# Designing a minibinder against a DUF6922 domain-containing protein

The binder covers a largely helical surface of its target, a DUF6922 domain-containing protein, where aromatic side chains lie among glutamines and arginines. Every structure and outcome here comes from computation, not from experiment.

Target sequence: MALKLNPKEIPESVLACVWFANPDKLEWETQKTVVITSVLNRGQWEAVQWIYRTYGEAAIKSVVAHPGRGQWFPQSLRFWLTFFSISLDSQTFQKALLHL

Starting binder, 94 residues: QFRELLEEIEREIRRIDEEFAALLALVASDEARREVLRALAPPPEGDEGGEPEDRRRRKTAERLFGRYQAVLDRLERLAEDREFFERLRRRRRQ

Predicted complex (target, then binder):
């Protein structure tokens, strides 16, 4: 059930990262890939700590290892790939980048 | 004129990219990575004041992440400046 996470307990720093979504309607467990990606791209330290405690390291590593197409800033993806010692082929990396 | 300003921005971006590469090399080390992972985990129960070494490790991890965020912020500001001056340059060309 979506009430596993109390919306009032979600830090403002995390809510800022998902500005594109209605926080009252966001399915924090089933949409965790979107939440994790948004936080890793632009989140402050507090937000990163929150997703780590909420979803766990394994979920975060899986998101970084399978980056969504067009979802990532290059520096953010490079940082987290390096941090987790994950290798991506060049095509997967390039397809993940936000082109603007 | 604007060309010279844009060239200076590109030089600064390259400088920041070099700083970022150095940061990535640091993050790739087992020691730094382990310290960040420890700081991301919940604090140990009953260790809230913590040993001085644990507090030092958490502060080191926060500083490392702060350096990463500073790189992102600086690059974003330079990209905004680049777009601004590029727009002005295009308007001056007609």
């Amino acid at each position: 059930m979506a009430l596993k996470l109390n919306p009032k307990e979600i830090p403002e720093s995390v809510l800022a990262c998902v500005w594109f979504a209605n926080p009252d309607k966001l399915e924090w467990e089933t949409q965790k890939t979107v939440v994790i990606t948004s936080v890793l791209n632009r989140g402050q330290w507090e937000a990163v700590q929150w997703i780590y405690r909420t979803y766990g390291e394994a979920a975060i590593k899986s998101v970084v290892a399978h980056p969504g197409r067009g979802q990532w800033f290059p520096q953010s993806l490079r940082f987290w790939l390096t941090f987790f010692s994950i290798s991506l082929d060049s095509q997967t990396f390039q397809k993940a980048l936000l082109h603007l | 004129q604007f060309r010279e300003l844009l060239e200076e921005i590109e030089r600064e971006i390259r400088r920041i990219d070099e700083e970022f590469a150095a940061l990535l090399a640091l993050v790739a080390s087992d020691e730094a990575r382990r310290e960040v992972l420890r700081a991301l985990a919940p604090p140990p129960e009953g260790d809230e004041g913590g040993e001085p070494e644990d507090r030092r490790r958490r502060k080191t991890a926060e500083r490392l992440f702060g350096r990463y965020q500073a790189v992102l912020d600086r690059l974003e500001r330079l990209a905004e400046d680049r777009e601004f001056f590029e727009r002005l340059r295009r308007r001056r060309r007609q």

Binder helix 1 lies against target R78, F79 and T82, helix 2 spans target F83 and W45, and helix 3 runs from target W45 toward Q75. Each variant is made from the baseline, the best design so far, and compared with it. Edits carry forward only when the variant improves on that baseline.

1. The P42L variant's engagement with the target is predicted to intensify. In the loop after helix 2, proline rested against target R53, whereas leucine only grazes target Q49 and R53. Binder P44 takes over the R53 contact and binder L37 leaves target Y52, so the benefit may come from a resettled loop. P42L enters the baseline.

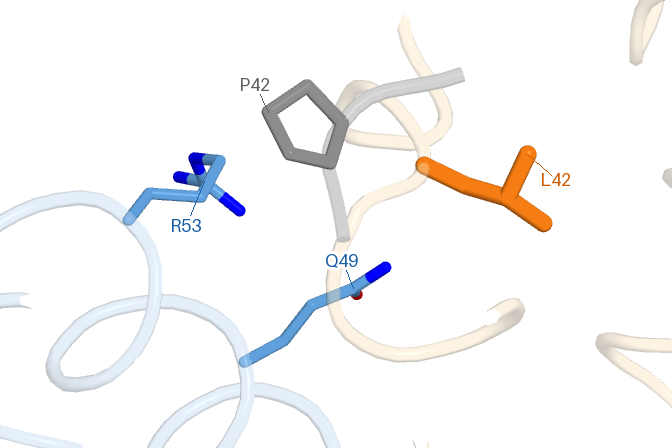
P42L, with the old side chain in gray, the new one in orange, and target Q49 and R53 in blue. In every panel, a dashed line is a polar contact in that particular model; the text follows the consensus of the predictions, so the two can differ.

2. If F20S, L37M and Y68T are engineered into this binder, the target is expected to find it a far looser partner. On helix 3, threonine loses tyrosine's hydrogen bonds to target S76 and the target L40 backbone, along with its contact with F79. On helix 1, serine scarcely reaches target Q75. Methionine still meets target F83, making the lost rings the likelier cause.

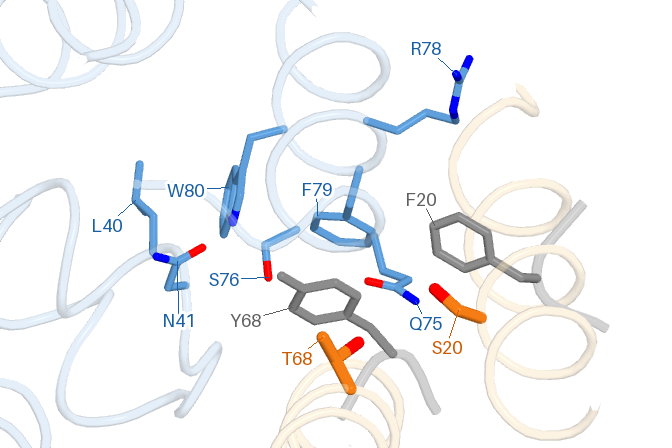
Y68T and F20S with target L40, Q75, S76 and F79.

3. The predicted binding outlook for L37G is neutral. Leucine on helix 2 leaned against target F83, which glycine hardly reaches. That particular contact appears dispensable.

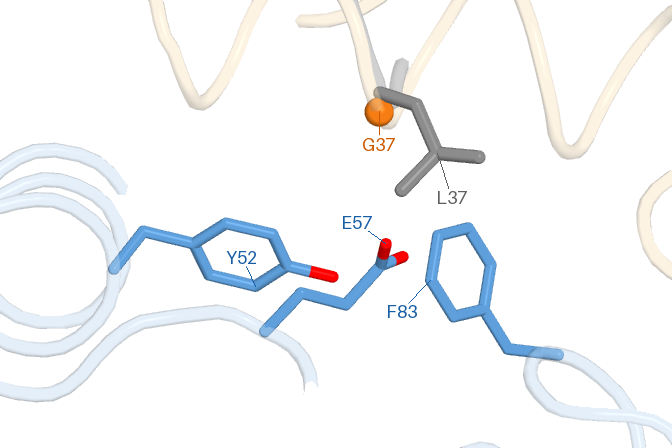
L37G with target Y52, E57 and F83.

4. F20L, L23F and L24A, applied together, yield a far looser binder in the prediction. In the baseline, binder F20 meets target Q75 and binder L24 covers target R78, F79 and T82, while binder L23 has no stable partner. The variant cannot be placed reliably, perhaps because smaller side chains thin the contact face of helix 1.

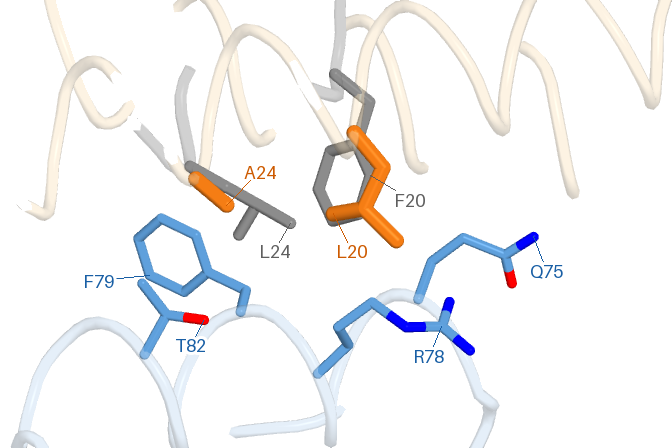
L24A and F20L with target Q75, R78, F79 and T82.

5. With L37M, A41I and Q69N, modelled engagement remains steady. Methionine reaches target F84 as well as F83, while isoleucine loses alanine's faint touch on target Y52. Asparagine keeps the hydrogen bond to the target G43 backbone and adds one to Q44, though binder F65 loses its contact there. The gains and losses may cancel.

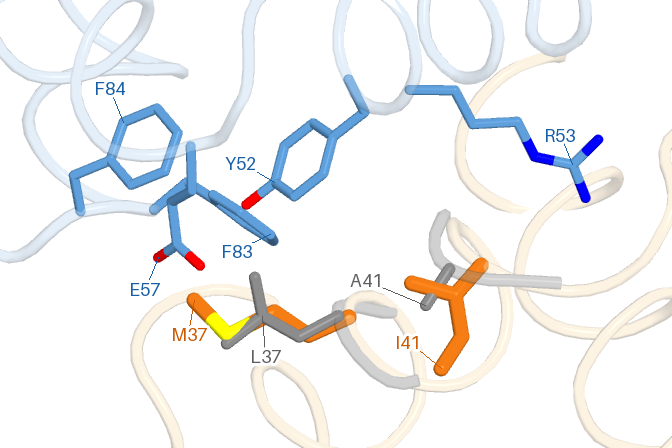
L37M and A41I with target Y52, F83 and F84.

6. If V36I is engineered into helix 2, the target is expected to find the binder an unchanged partner. Both side chains lie against target W45 and F83, and valine seems large enough for the job. A new hydrogen bond from binder Y68 to target W80 brings no evident benefit.

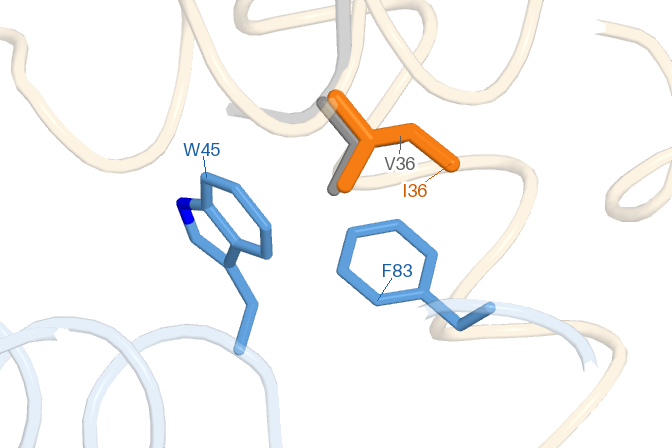
V36I with target W45 and F83.

7. The computed binding outlook for A39I, F65W and Y68N is strongly negative. In the baseline, binder A39 sits against target W45, binder F65 nestles among target Q44, W45, V48 and W80, and binder Y68 joins target S76 and F79. No dependable arrangement emerges for the variant. Crowding near W45 and loss of the tyrosine ring are both plausible causes.

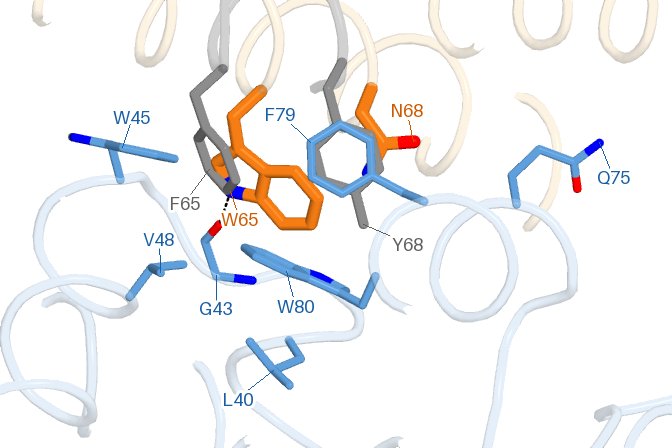
F65W and Y68N with target W45, V48, F79 and W80.

8. A28N, V36P and A39S yield a binder predicted to be far looser. Position 28 still only brushes target T82, but positions 36 and 39 lose their hold on target W45, F83 and Q49. Nearby binder residues shed contacts too. Proline lacks the backbone NH that a helix uses for hydrogen bonding, so it may distort helix 2.

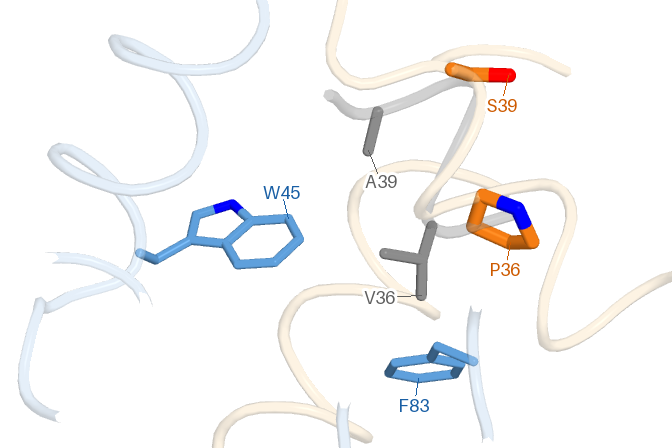
V36P and A39S with target W45 and F83.

9. The Y68V variant's engagement is predicted to fade. Valine still touches target F79 but cannot reproduce tyrosine's hydrogen bonds to target S76 and the target L40 backbone. Binder Q69 also loses its bond to target G43. This lone edit suggests that tyrosine's reach and hydroxyl supply something a small hydrophobic group cannot.

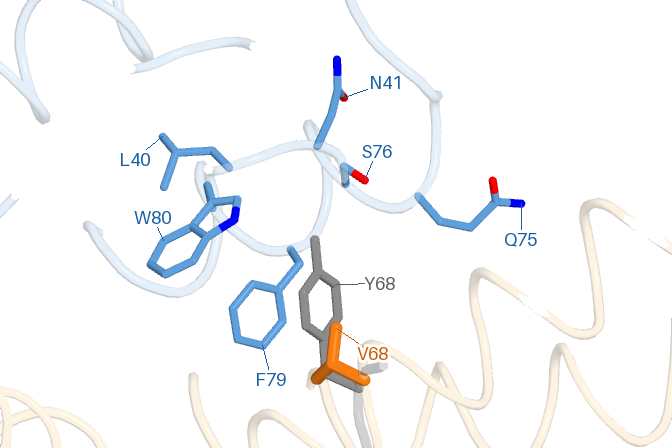
Y68V with target L40, S76 and F79.

10. If L23F, L24M and Y68E are introduced, the target is expected to find a much looser partner. The modelled placement is too uncertain to assign new contacts. Binder L24 and Y68 both adjoined target F79, and a charged glutamate probably suits that aromatic surface poorly, although the helix 1 edits may contribute.

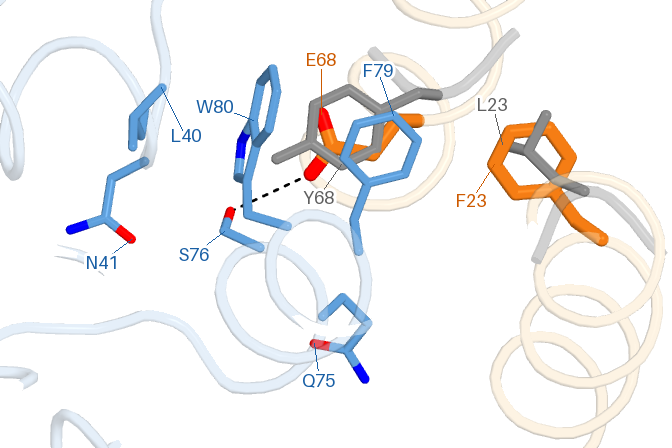
Y68E and L23F with target S76, F79 and W80.

11. The predicted binding outlook for R33A, F65Q and L75A is sharply negative. The edits remove an arginine that met target F83 and S85, a ring lodged against target W45 and W80, and a leucine beside target Q75. The variant finds no trustworthy position, plausibly because so much nonpolar contact surface is gone.

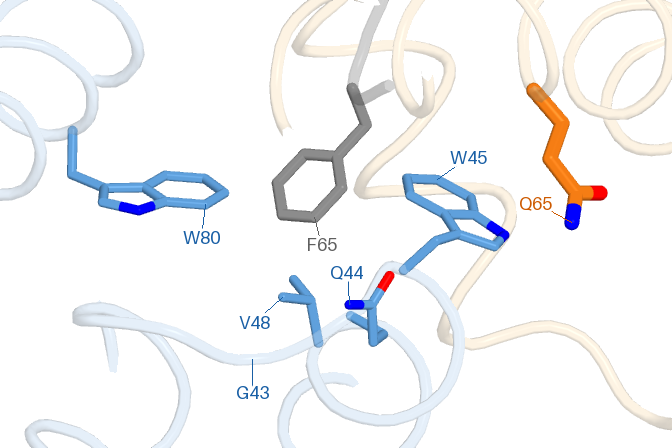
F65Q, with the variant laid onto the earlier design's pose, beside target Q44, W45, V48 and W80.

12. F20L, L42K and E62T yield a far looser binder in the model. Leucine keeps position 20's contact with target Q75, lysine only skims target Q49, and threonine loses glutamate's contact with target W45. Binder Y68 and Q69 even gain interactions, so the contacts do not readily explain so large a decline.

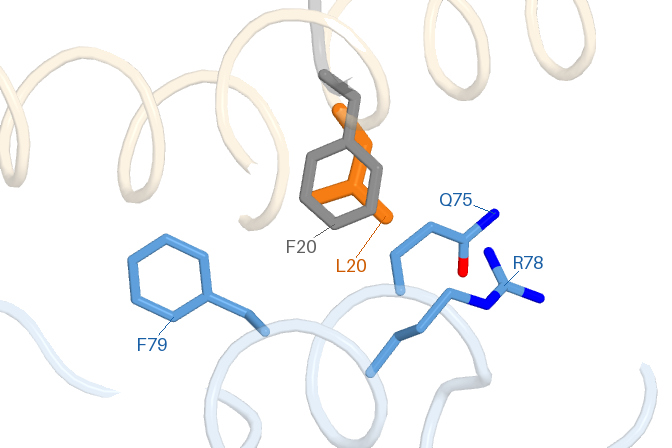
F20L with target Q75, R78 and F79.

13. With V27L, R33K and L72R, engagement is predicted to intensify. On helix 3, leucine met only target Q75, whereas arginine also lies along target N41 and R42 and hydrogen bonds to the target backbone at R42 and G43. Arginine's long side chain is well suited to reaching backbone carbonyls. This may outweigh the loss of target F83 contacts at positions 27 and 33, though no edit is isolated. All three enter the baseline.

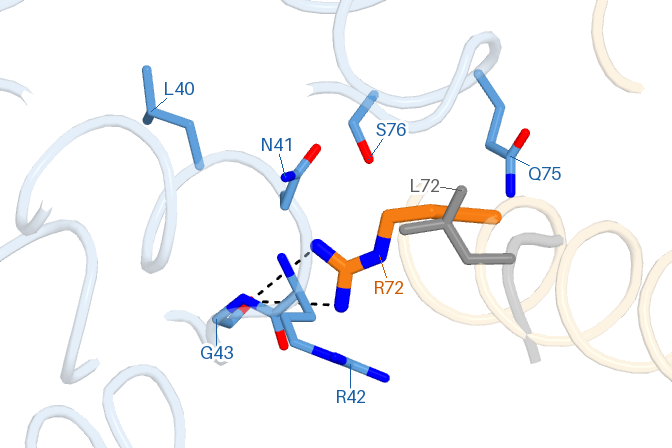
L72R with target N41, R42, G43 and Q75.

14. If A39V, E62V and F65Y are built in, the target is expected to find an equivalent partner. Both valines stay against target W45, although glutamate's hydrogen bond to it disappears. Tyrosine preserves phenylalanine's contacts and bonds to the target G43 backbone, possibly an even trade.

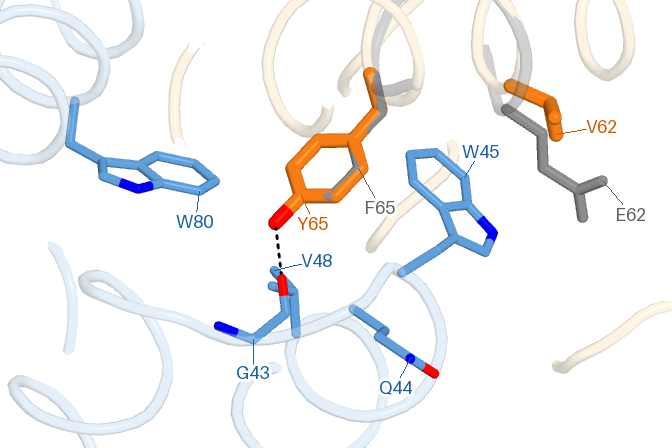
F65Y and E62V with target G43, W45, V48 and W80.

15. The computed binding outlook for L37G, L42A and E76Q is positive. Glycine largely releases target F83, position 42 loses a backbone hydrogen bond to target Q49, and glutamine keeps glutamate's contact with target F73. Meanwhile binder K33 and V36 settle against target F83, and K33 bonds to target S85. Helix 2 may sit better, or a neutral amide may better suit the F73 ring. All three edits join the baseline.

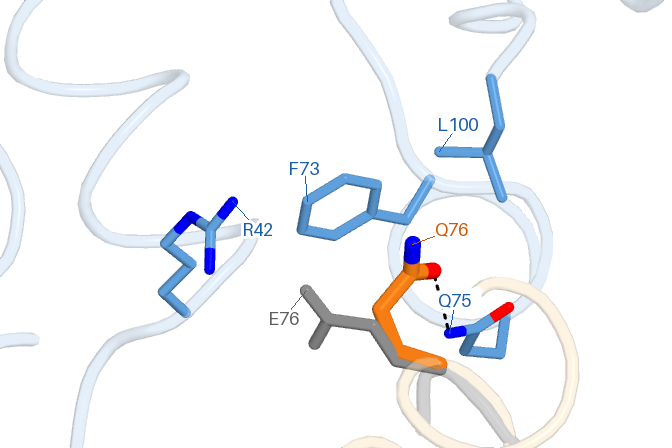
E76Q with target R42, F73, Q75 and L100.

16. G37W, E62M and F65N yield a binder predicted to be much looser. Tryptophan spreads over target Y52, E57, I60, F83 and F84, and the binder shifts position. Methionine leaves target W45, while asparagine keeps only W45 from phenylalanine's former surroundings. New surface under helix 2 apparently cannot make up for that lost under helix 3.

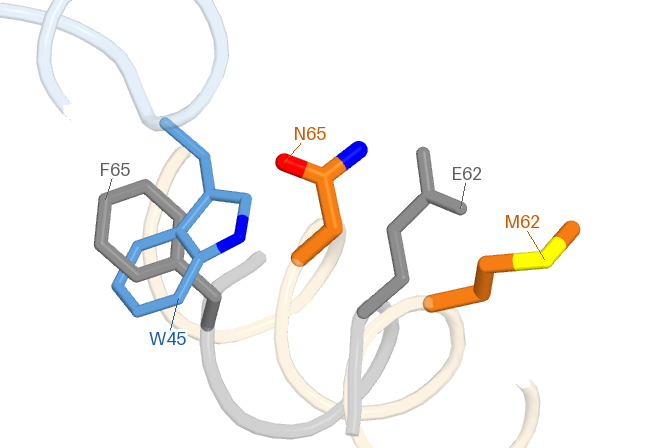
F65N and E62M beside target W45, with the old binder laid onto the new pose.

17. With A21E, E62R and F65Y, predicted engagement holds steady. Glutamate gives the previously unengaged position 21 a salt bridge to target R78. Arginine stays on target W45 and removes a like-charge pairing with target E46, and tyrosine again bonds to the target G43 backbone. These polar gains may merely repay the cost of displacing water.

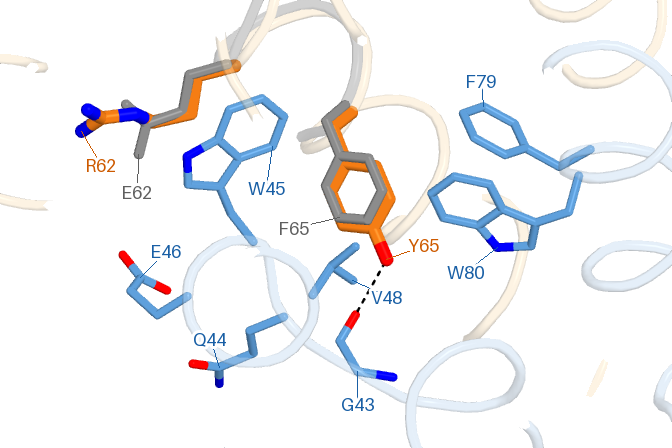
F65Y and E62R with target G43, W45, E46 and W80.

18. If F20Y, E62R and F65Y are engineered in, the target is expected to find an unchanged partner. Binder Y20 retains contact with target Q75 and R78 and adds hydrogen bonds to the target backbone. Binder R62 forms a salt bridge with target E46, while binder Y65 bonds to target G43 but leaves V48. The extra polar links bring no net gain, and the baseline stands.

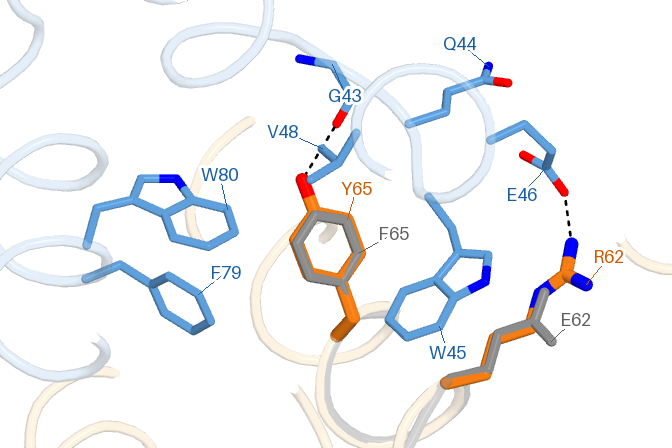
F65Y and E62R with target G43, W45, E46 and V48.

The best design comes from variant 15 and carries V27L, R33K, L37G, P42A (by way of leucine), L72R and E76Q. It is predicted to bind far better than the start, with a confidently modelled interface.

Final sequence: QFRELLEEIEREIRRIDEEFAALLALLASDEAKREVGRALAAPPEGDEGGEPEDRRRRKTAERLFGRYQAVRDRLQRLAEDREFFERLRRRRRQ

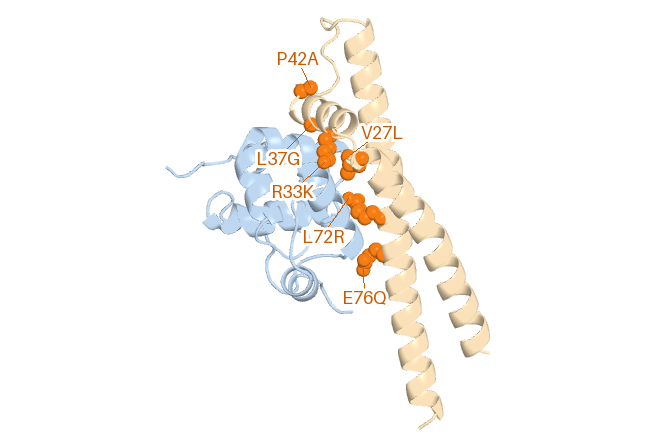
The final complex, with the target in pale blue, the binder in pale orange and side chains that differ from the start as orange spheres.

The predictions favor a binder anchored through helix 3. Position 65 suits phenylalanine or tyrosine against target W45, V48 and W80. Position 68 favors tyrosine beside target F79, even though its earlier hydrogen bonds are absent from the final model. Arginine at 72, gained alongside other edits, reaches the target backbone from N41 to G43. Support appears to come from an aromatic ring at binder position 20 and nonpolar side chains at 24, 27, 36, 39 and 40, while 37 and 42 can be small.

The predictions disfavor replacing binder Y68. With less certainty, because the edits came in groups, they also disfavor removing the rings at 20 or 65, enlarging 65 to tryptophan, or placing proline at 36. Added salt bridges to target R78 or E46 bring no clear predicted benefit, so keeping the target's aromatic surface covered comes first.